User: The target is a phage head closure protein from Eubacteriales: MFSEVIELIDIISKVDENGFEINEEIKTEVFANKKSISASEFYESQKLGYKLSVMFEIRVSDFDEHEFILYENKKYKIERTYQKNTEILEIVCSKVV
The starting antibody Fv, numbered sequentially along each chain, is: VH: EVQLEESGGGLVTPGGSLRLSCAASGYSFNIHGMSWVRQTPEKRLEWVAFIKSRDSIKSYPDTVKGRFTISRDDAKNTLYLQMSSLQSEDTAMYYCTRYFLFSMDYWGRGTTLTVSS VL: QAVVTQESALTTSPGETVTLTCRSSTGAVTTSNYANWVQEKPDHLFTGLIGAYGDRLAGVPVRFSGSLIGGKAALTITGAQTEDEAIYFCALRYNYLYVFGGGTKLTVL

Predicted starting complex, target first:
Amino acid sequence: MFSEVIELIDIISKVDENGFEINEEIKTEVFANKKSISASEFYESQKLGYKLSVMFEIRVSDFDEHEFILYENKKYKIERTYQKNTEILEIVCSKVV
Amino acid sequence: EVQLEESGGGLVTPGGSLRLSCAASGYSFNIHGMSWVRQTPEKRLEWVAFIKSRDSIKSYPDTVKGRFTISRDDAKNTLYLQMSSLQSEDTAMYYCTRYFLFSMDYWGRGTTLTVSS
Amino acid sequence: QAVVTQESALTTSPGETVTLTCRSSTGAVTTSNYANWVQEKPDHLFTGLIGAYGDRLAGVPVRFSGSLIGGKAALTITGAQTEDEAIYFCALRYNYLYVFGGGTKLTVL
């Protein structure tokens, strides 16, 4: 059951009125299930040099190469994805300061 | 089994246009991003277009931006590359590739484009 | 414009371990470059080997592994076999754009 809402953040390149490329963030709301971080996952993130903050399950069909999420007005970087089955993707996130 | 089959290549004169197609099977086409990659006669690989699933976000390198358009028809499981203003530098073998979790996991066999007068 | 650099050619023997490298002109290669490794065999047969997180893609033999070493992406073949003779490309992602290296021709004698 998906009891949370998070925003997947996407970036689109546009050309401004002066002809320069700029980046624009597009946010897409998706349903998510917040997951407990296991000791092994926490330990593994420390070895990789990031501090794991939050994990979610989302639908595979909702994911399209996103690098960031917004949850409770805080931005997180998606550090790793793991497909549990054909329908469910786990996203492993660290807080962006 | 995932299979990708490109078609539509051929000989075109400079300034001409051509559309490539890539027929996909063996997976849920509509939830994967797709890309076109070309191999030049010098054996260099060049990424030339990417399209996300569902939200139609597209990206191109500066070398083809404005001349090439990637598109998809999810009902037909088909990826397209519309090419215009073709130049000799566009001569290459063109491959479609599937993306999953930032990985180019499956490649087609390629179709050849030759731009020559 | 980022440039991705690979060895042009390497020679190894069956049973040996060989490492191919992939360097970025912009600095150290990180997990945010989503390094991919692709194998080209004769007849224009391209196969994805290593995905963005260093994992082997489906059907790839366990002798292939991907890593980040010394600021470069690396493909290691532990116990090379004659069928591993191929051209190996890496691709690095920069702001939604992928750039391929020039490819490494691996000869297994």

Advisor: All structures and binding effects here are computed, not measured.

User: What does VH Asp55→Tyr do? This CDR-H2 aspartate has no steady contact with the target.

Advisor: It is predicted to improve binding and becomes the baseline. Tyr55 lies against target Asp10 and Ile26 and hydrogen-bonds to Thr28, while VH Lys52 stops packing on Asp10. The ring probably helps by reaching these strands while removing a negative charge from an acidic neighborhood.

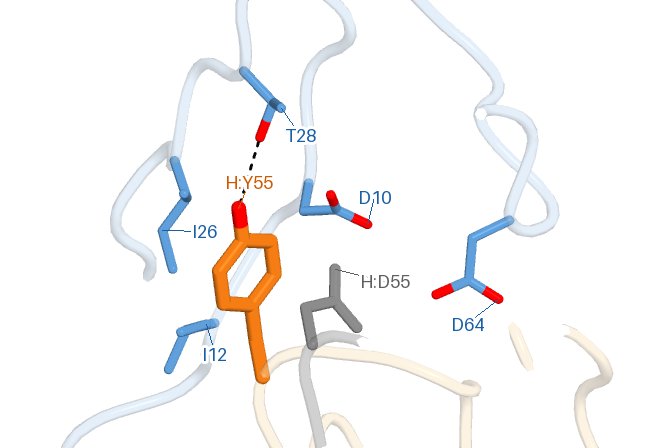
VH Asp55→Tyr near target Asp10, Ile26 and Thr28, with the old side chain gray, the new one orange and target residues blue. Here and below, any dashes link polar atoms that lie close in one sampled model; the description keeps to bonds found in a majority of the models.

User: And VL Ser32→Asp, where the CDR-L1 serine hydrogen-bonds to target Lys77?

Advisor: The predicted effect is neutral, so serine stays. Asp32 forms a salt bridge with Lys77, but repulsion from nearby target Glu79 may cancel the gain.

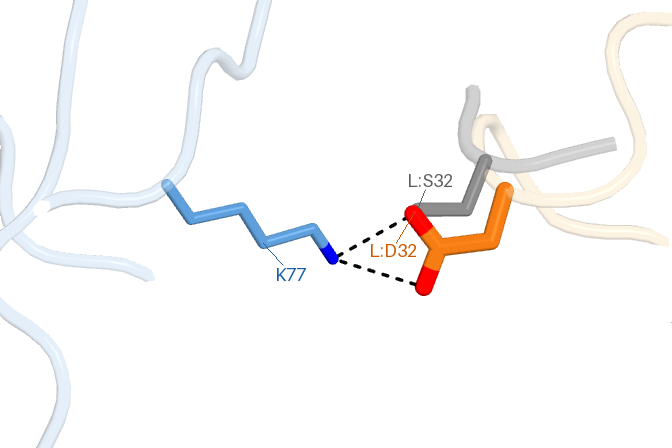
VL Ser32→Asp beside target Lys77.

User: What about VH Ile57→Pro with VH Phe102→Tyr? Ile57 rests on target Asp10 and Ile12, and Phe102, in CDR-H3, on the loop residues Phe63, Glu65, His66 and Glu67.

Advisor: The pair is predicted to be severely damaging, and no reliable complex emerges. Proline could distort CDR-H2, or the added hydroxyl could crowd the target loop; their effects cannot be separated.

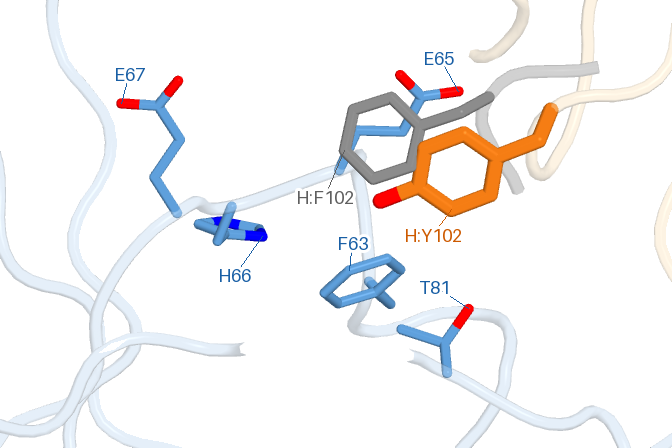
VH Phe102→Tyr with target Phe63, Glu65, His66 and Glu67.

User: VH Leu101 contacts target Phe63 and Leu89, and its backbone bonds to Glu65. How does Leu101→His fare?

Advisor: It underperforms badly in silico, with no trustworthy placement on the target. A polar ring plausibly suits this hydrophobic patch less than leucine does.

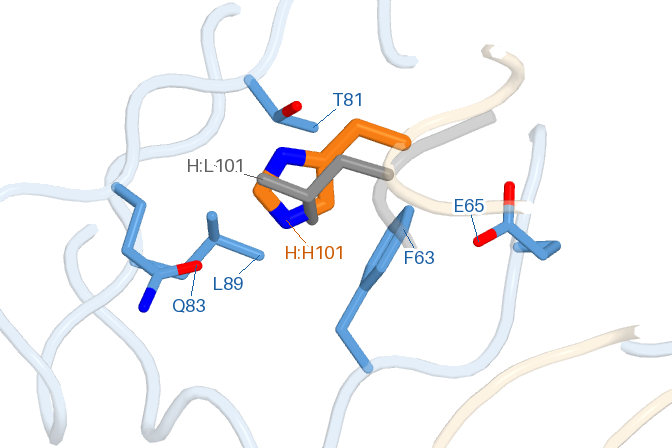
VH Leu101→His near target Phe63 and Leu89.

User: And VH Gly33→Val, where the CDR-H1 glycine only grazes target Asp64?

Advisor: It is predicted to be tolerated, without gain, so the baseline stands. Val33 meets target Glu65, but VH Tyr55 loses its packing on Asp10, perhaps an even trade.

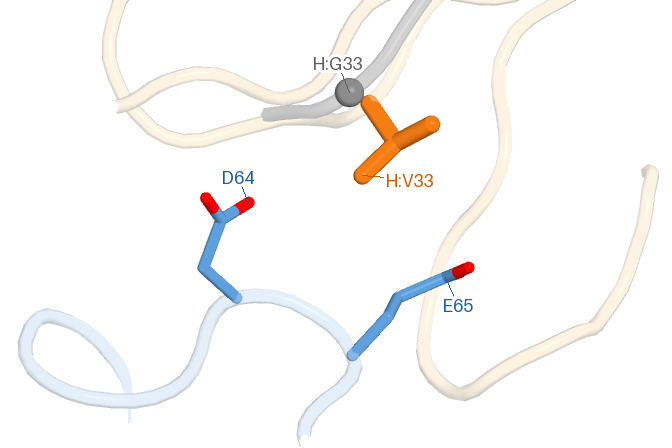
VH Gly33→Val beside target Asp64 and Glu65.

User: Next is VH Ser53→Gly with VH Phe100→Leu. Ser53 hydrogen-bonds to target Asp64 through backbone and side chain, and Phe100 sits against Val60 and Gln83.

Advisor: The calculation strongly disfavors this mutant and finds no convincing binding mode. Glycine may loosen CDR-H2, or leucine may fill the phenylalanine's space poorly.

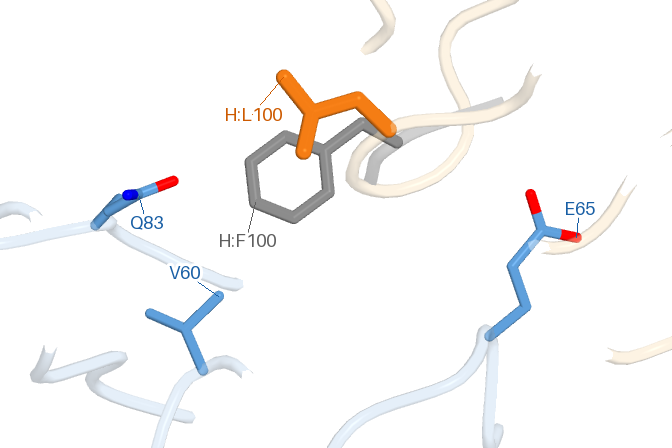
VH Phe100→Leu near target Val60 and Gln83.

User: What if VH Ser53→Asn, at that Asp64 contact, accompanies VH Phe102→Tyr against the target loop?

Advisor: The predicted effect is strongly negative, with no dependable complex. Both mutants containing Tyr102 fare poorly, which casts suspicion on it, but neither tests it alone.

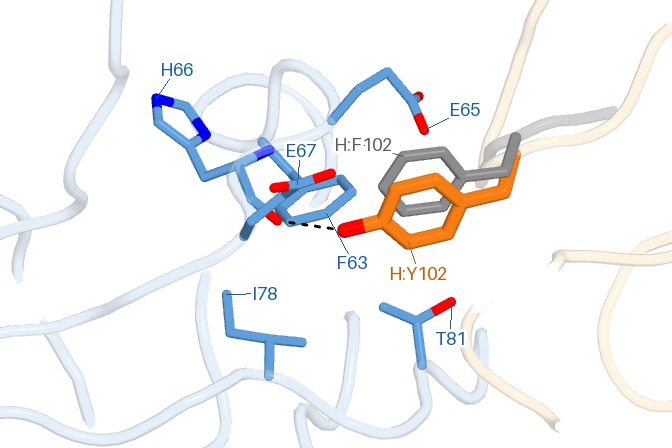
VH Phe102→Tyr amid target Phe63, Glu65, His66 and Glu67.

User: How about VH Tyr55→His with VH Phe100→Lys? The tyrosine touches target Asp10, Ile26 and Thr28, and the phenylalanine Val60 and Gln83.

Advisor: Together they are predicted to impair binding greatly, leaving the arrangement uncertain. Histidine has less reach, and lysine brings charge to a partly nonpolar site; either could be responsible.

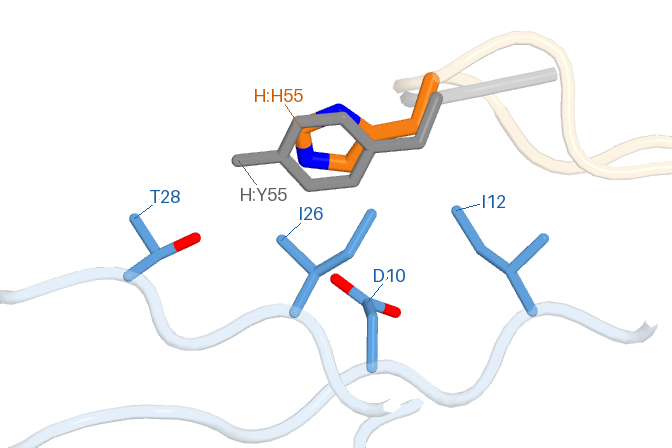
VH Tyr55→His near target Asp10, Ile26 and Thr28.

User: And VH Ser53→Ala alone, replacing the hydroxyl that bonds to target Asp64?

Advisor: This mutant outperforms the baseline in silico and takes its place. Ala53 keeps the backbone bond to Asp64, so the hydroxyl appears dispensable. The contacts do not explain the gain.

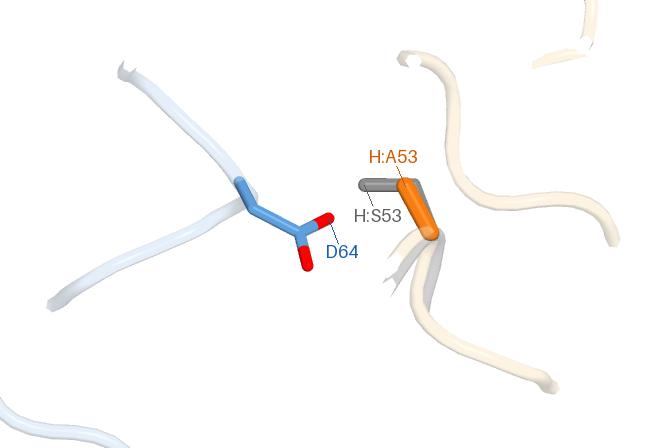
VH Ser53→Ala beside target Asp64.

User: What about VH Arg54→Ile with VH Phe100→Asn? Arg54 bonds to target Asp64 through its backbone, and Phe100 still covers Val60 and Gln83.

Advisor: The pair is heavily disfavored by the calculation, which yields no credible complex. Losing a positive charge near acidic residues could hurt, as could losing the aromatic ring.

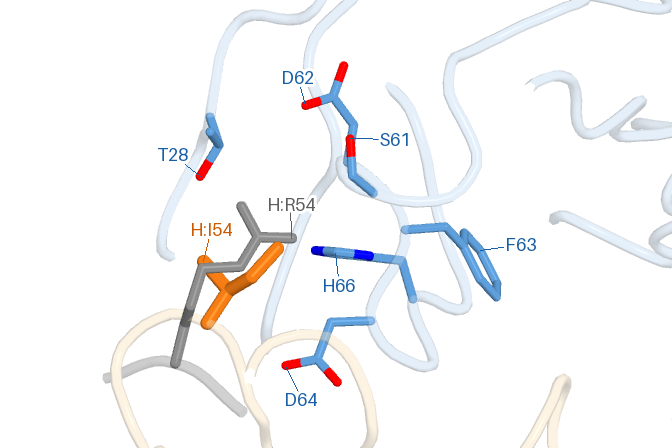
VH Arg54→Ile near target Asp62 and Asp64.

User: On the Ala53 baseline, what does VH Leu101→His do at the contact with target Phe63 and Leu89?

Advisor: It is predicted to be damaging, though less severely than before. His101 keeps those contacts and hydrogen-bonds to target Thr81, but VH Phe100 loses Val60 and VH Phe102 loses its packing on Phe63. The new bond apparently cannot repay the disturbed hydrophobic packing.

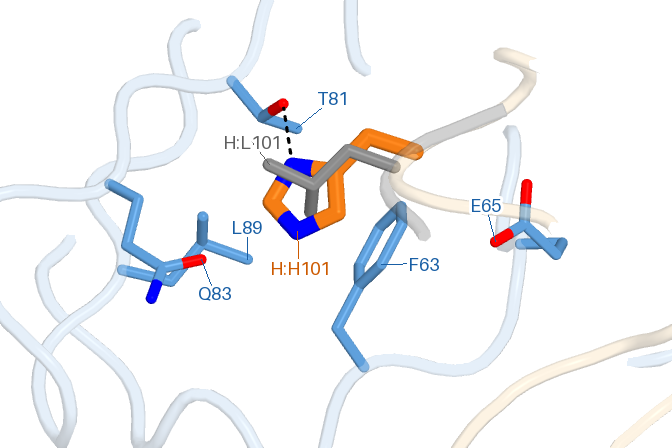
VH Leu101→His with target Phe63, Thr81 and Leu89.

User: And VH Phe100→Leu by itself, against target Val60 and Gln83?

Advisor: The predicted effect is large and negative. Leu100 loses Val60 and only brushes Glu65 and Gln83, while VL Tyr53 loses a backbone bond to target Arg80. Hydrophobicity alone seems insufficient without the ring's size and shape. This replacement could by itself account for the earlier result with Gly53.

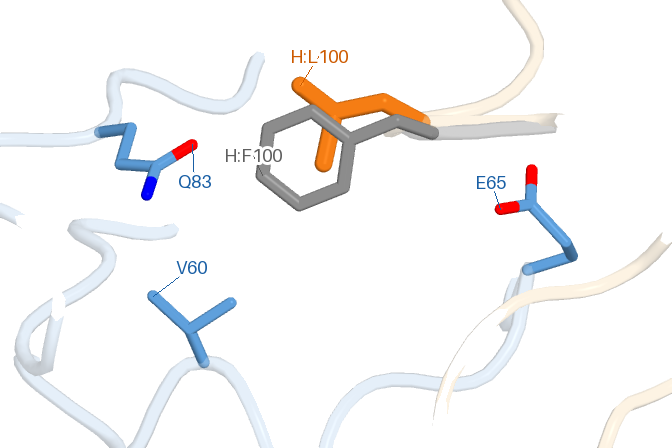
VH Phe100→Leu with target Val60, Glu65 and Gln83.

User: What of VH Ser56→Lys with VH Tyr99→Phe? Ser56 has no stable target contact, and Tyr99 scarcely reaches target Glu65.

Advisor: The combination is predicted to be advantageous, and both enter the baseline. Neither residue gains contacts, but VH Arg54 now packs on target Thr28 and forms a salt bridge with Asp62. The benefit may be indirect, and neither replacement can be credited alone.

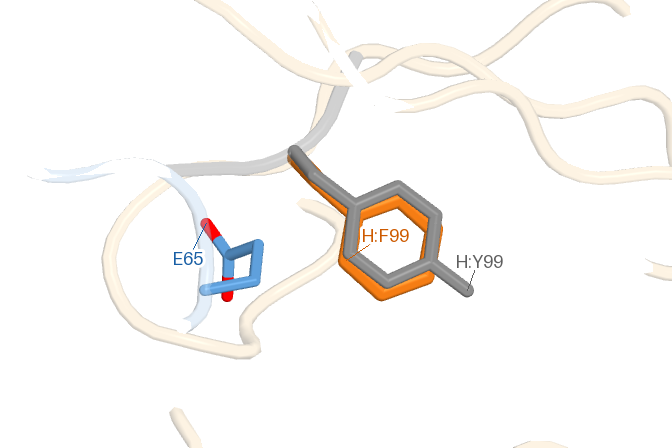
VH Tyr99→Phe near target Glu65.

User: Next is VH Gly33→Ala with VH Phe99→Val. The old residues lightly touch target Asp64 and Glu65, respectively.

Advisor: The calculation favors this mutant, making it the baseline. Both new side chains remain marginal contacts, while VH Leu101 adds packing on target Thr81. Together they may let CDR-H3 settle more closely.

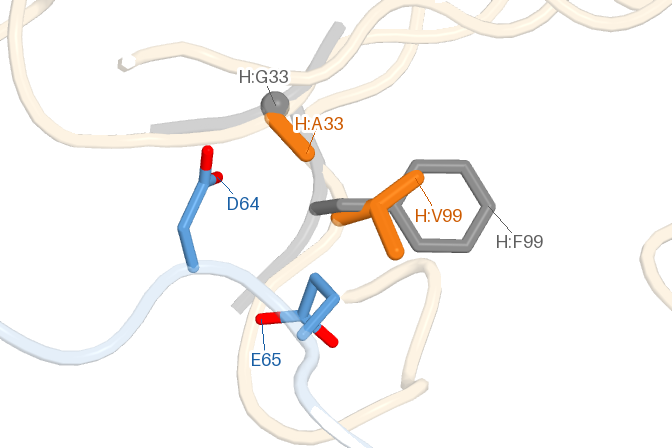
VH Gly33→Ala and Phe99→Val near target Asp64 and Glu65.

User: And VL Thr31→Phe, where the threonine skims target Tyr50 and Glu79?

Advisor: Predicted binding is essentially unchanged, so threonine stays. Phe31 reaches target Leu48, and VL Tyr34 gains a hydrogen bond to Glu67, but these additions bring no evident benefit.

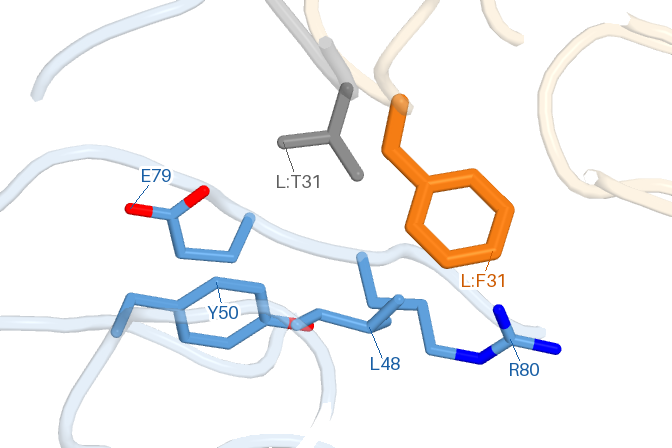
VL Thr31→Phe near target Leu48, Tyr50 and Glu79.

User: What about VH Arg54→Tyr with VH Phe102→Leu? Arg54 engages target Thr28, Asp62 and Asp64, while Phe102 lies along Glu65, His66 and Glu67.

Advisor: This mutant underperforms in silico. Tyr54 packs on target Ser61 and Asp64 and bonds to the Ser61 backbone, but the Asp62 salt bridge is gone. Leu102 retains only its backbone bond to Glu65. Either loss may outweigh the new contacts.

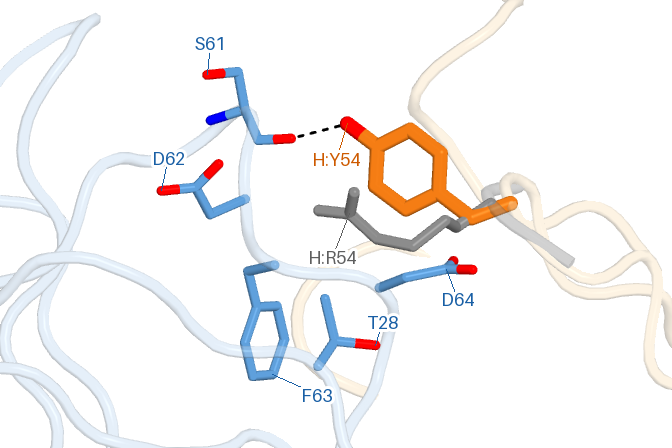
VH Arg54→Tyr near target Ser61, Asp62 and Asp64.

User: And VH Tyr55→Asn, at the contact with target Asp10, Ile26 and Thr28?

Advisor: It is predicted to impair binding. Asn55 hydrogen-bonds to Asp10 but loses Ile26 and Thr28, and VH Arg54 shifts its packing from Thr28 to Asp64. Since neutral asparagine also falls short, tyrosine probably contributes reach and packing beyond removing the original charge.

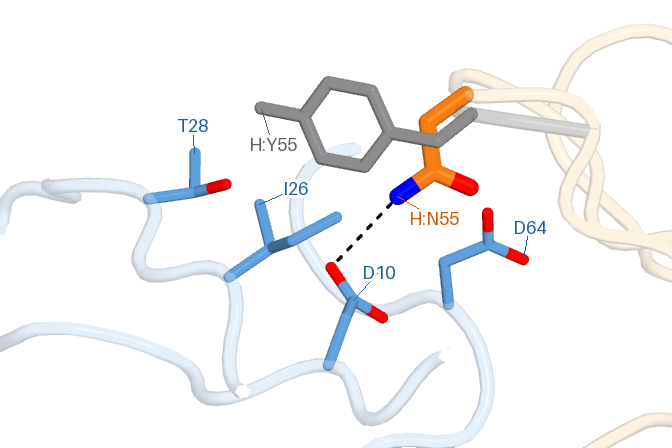
VH Tyr55→Asn with target Asp10, Ile26 and Thr28.

User: Which design is best overall?

Advisor: The baseline carrying VH Gly33→Ala, Ser53→Ala, Asp55→Tyr, Ser56→Lys and Tyr99→Val, with VL unchanged, far outperforms the start in silico: VH: EVQLEESGGGLVTPGGSLRLSCAASGYSFNIHAMSWVRQTPEKRLEWVAFIKARYKIKSYPDTVKGRFTISRDDAKNTLYLQMSSLQSEDTAMYYCTRVFLFSMDYWGRGTTLTVSS VL: QAVVTQESALTTSPGETVTLTCRSSTGAVTTSNYANWVQEKPDHLFTGLIGAYGDRLAGVPVRFSGSLIGGKAALTITGAQTEDEAIYFCALRYNYLYVFGGGTKLTVL

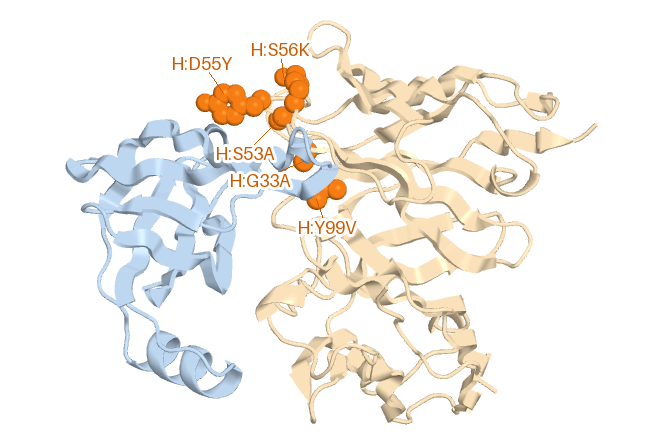
The final complex, with the target pale blue, the binder pale orange and changed side chains as orange spheres.

User: What does this target want from a binder?

Advisor: The predictions favor hydrophobic CDR-H3 packing: phenylalanine at VH 100 against target Val60 and Gln83, and leucine at VH 101 against Phe63, Thr81 and Leu89. Phenylalanine at VH 102 covers the Glu65–Glu67 stretch, though it is never replaced alone.

In CDR-H2, they favor tyrosine at VH 55 across the target strands and alanine at VH 53, whose backbone bonds to Asp64. The best model also pairs opposite charges: VH Lys52 with target Asp10, VH Arg54 with Asp62, VL Arg93 with Glu67, and VL Asp55 with Arg80. Small nonpolar residues at VH 33 and 99 are favored as a pair.

The calculations argue against leucine at VH 100, histidine at VH 101 and short polar side chains at VH 55. An extra hydrogen bond is not expected to compensate for lost packing at these sites.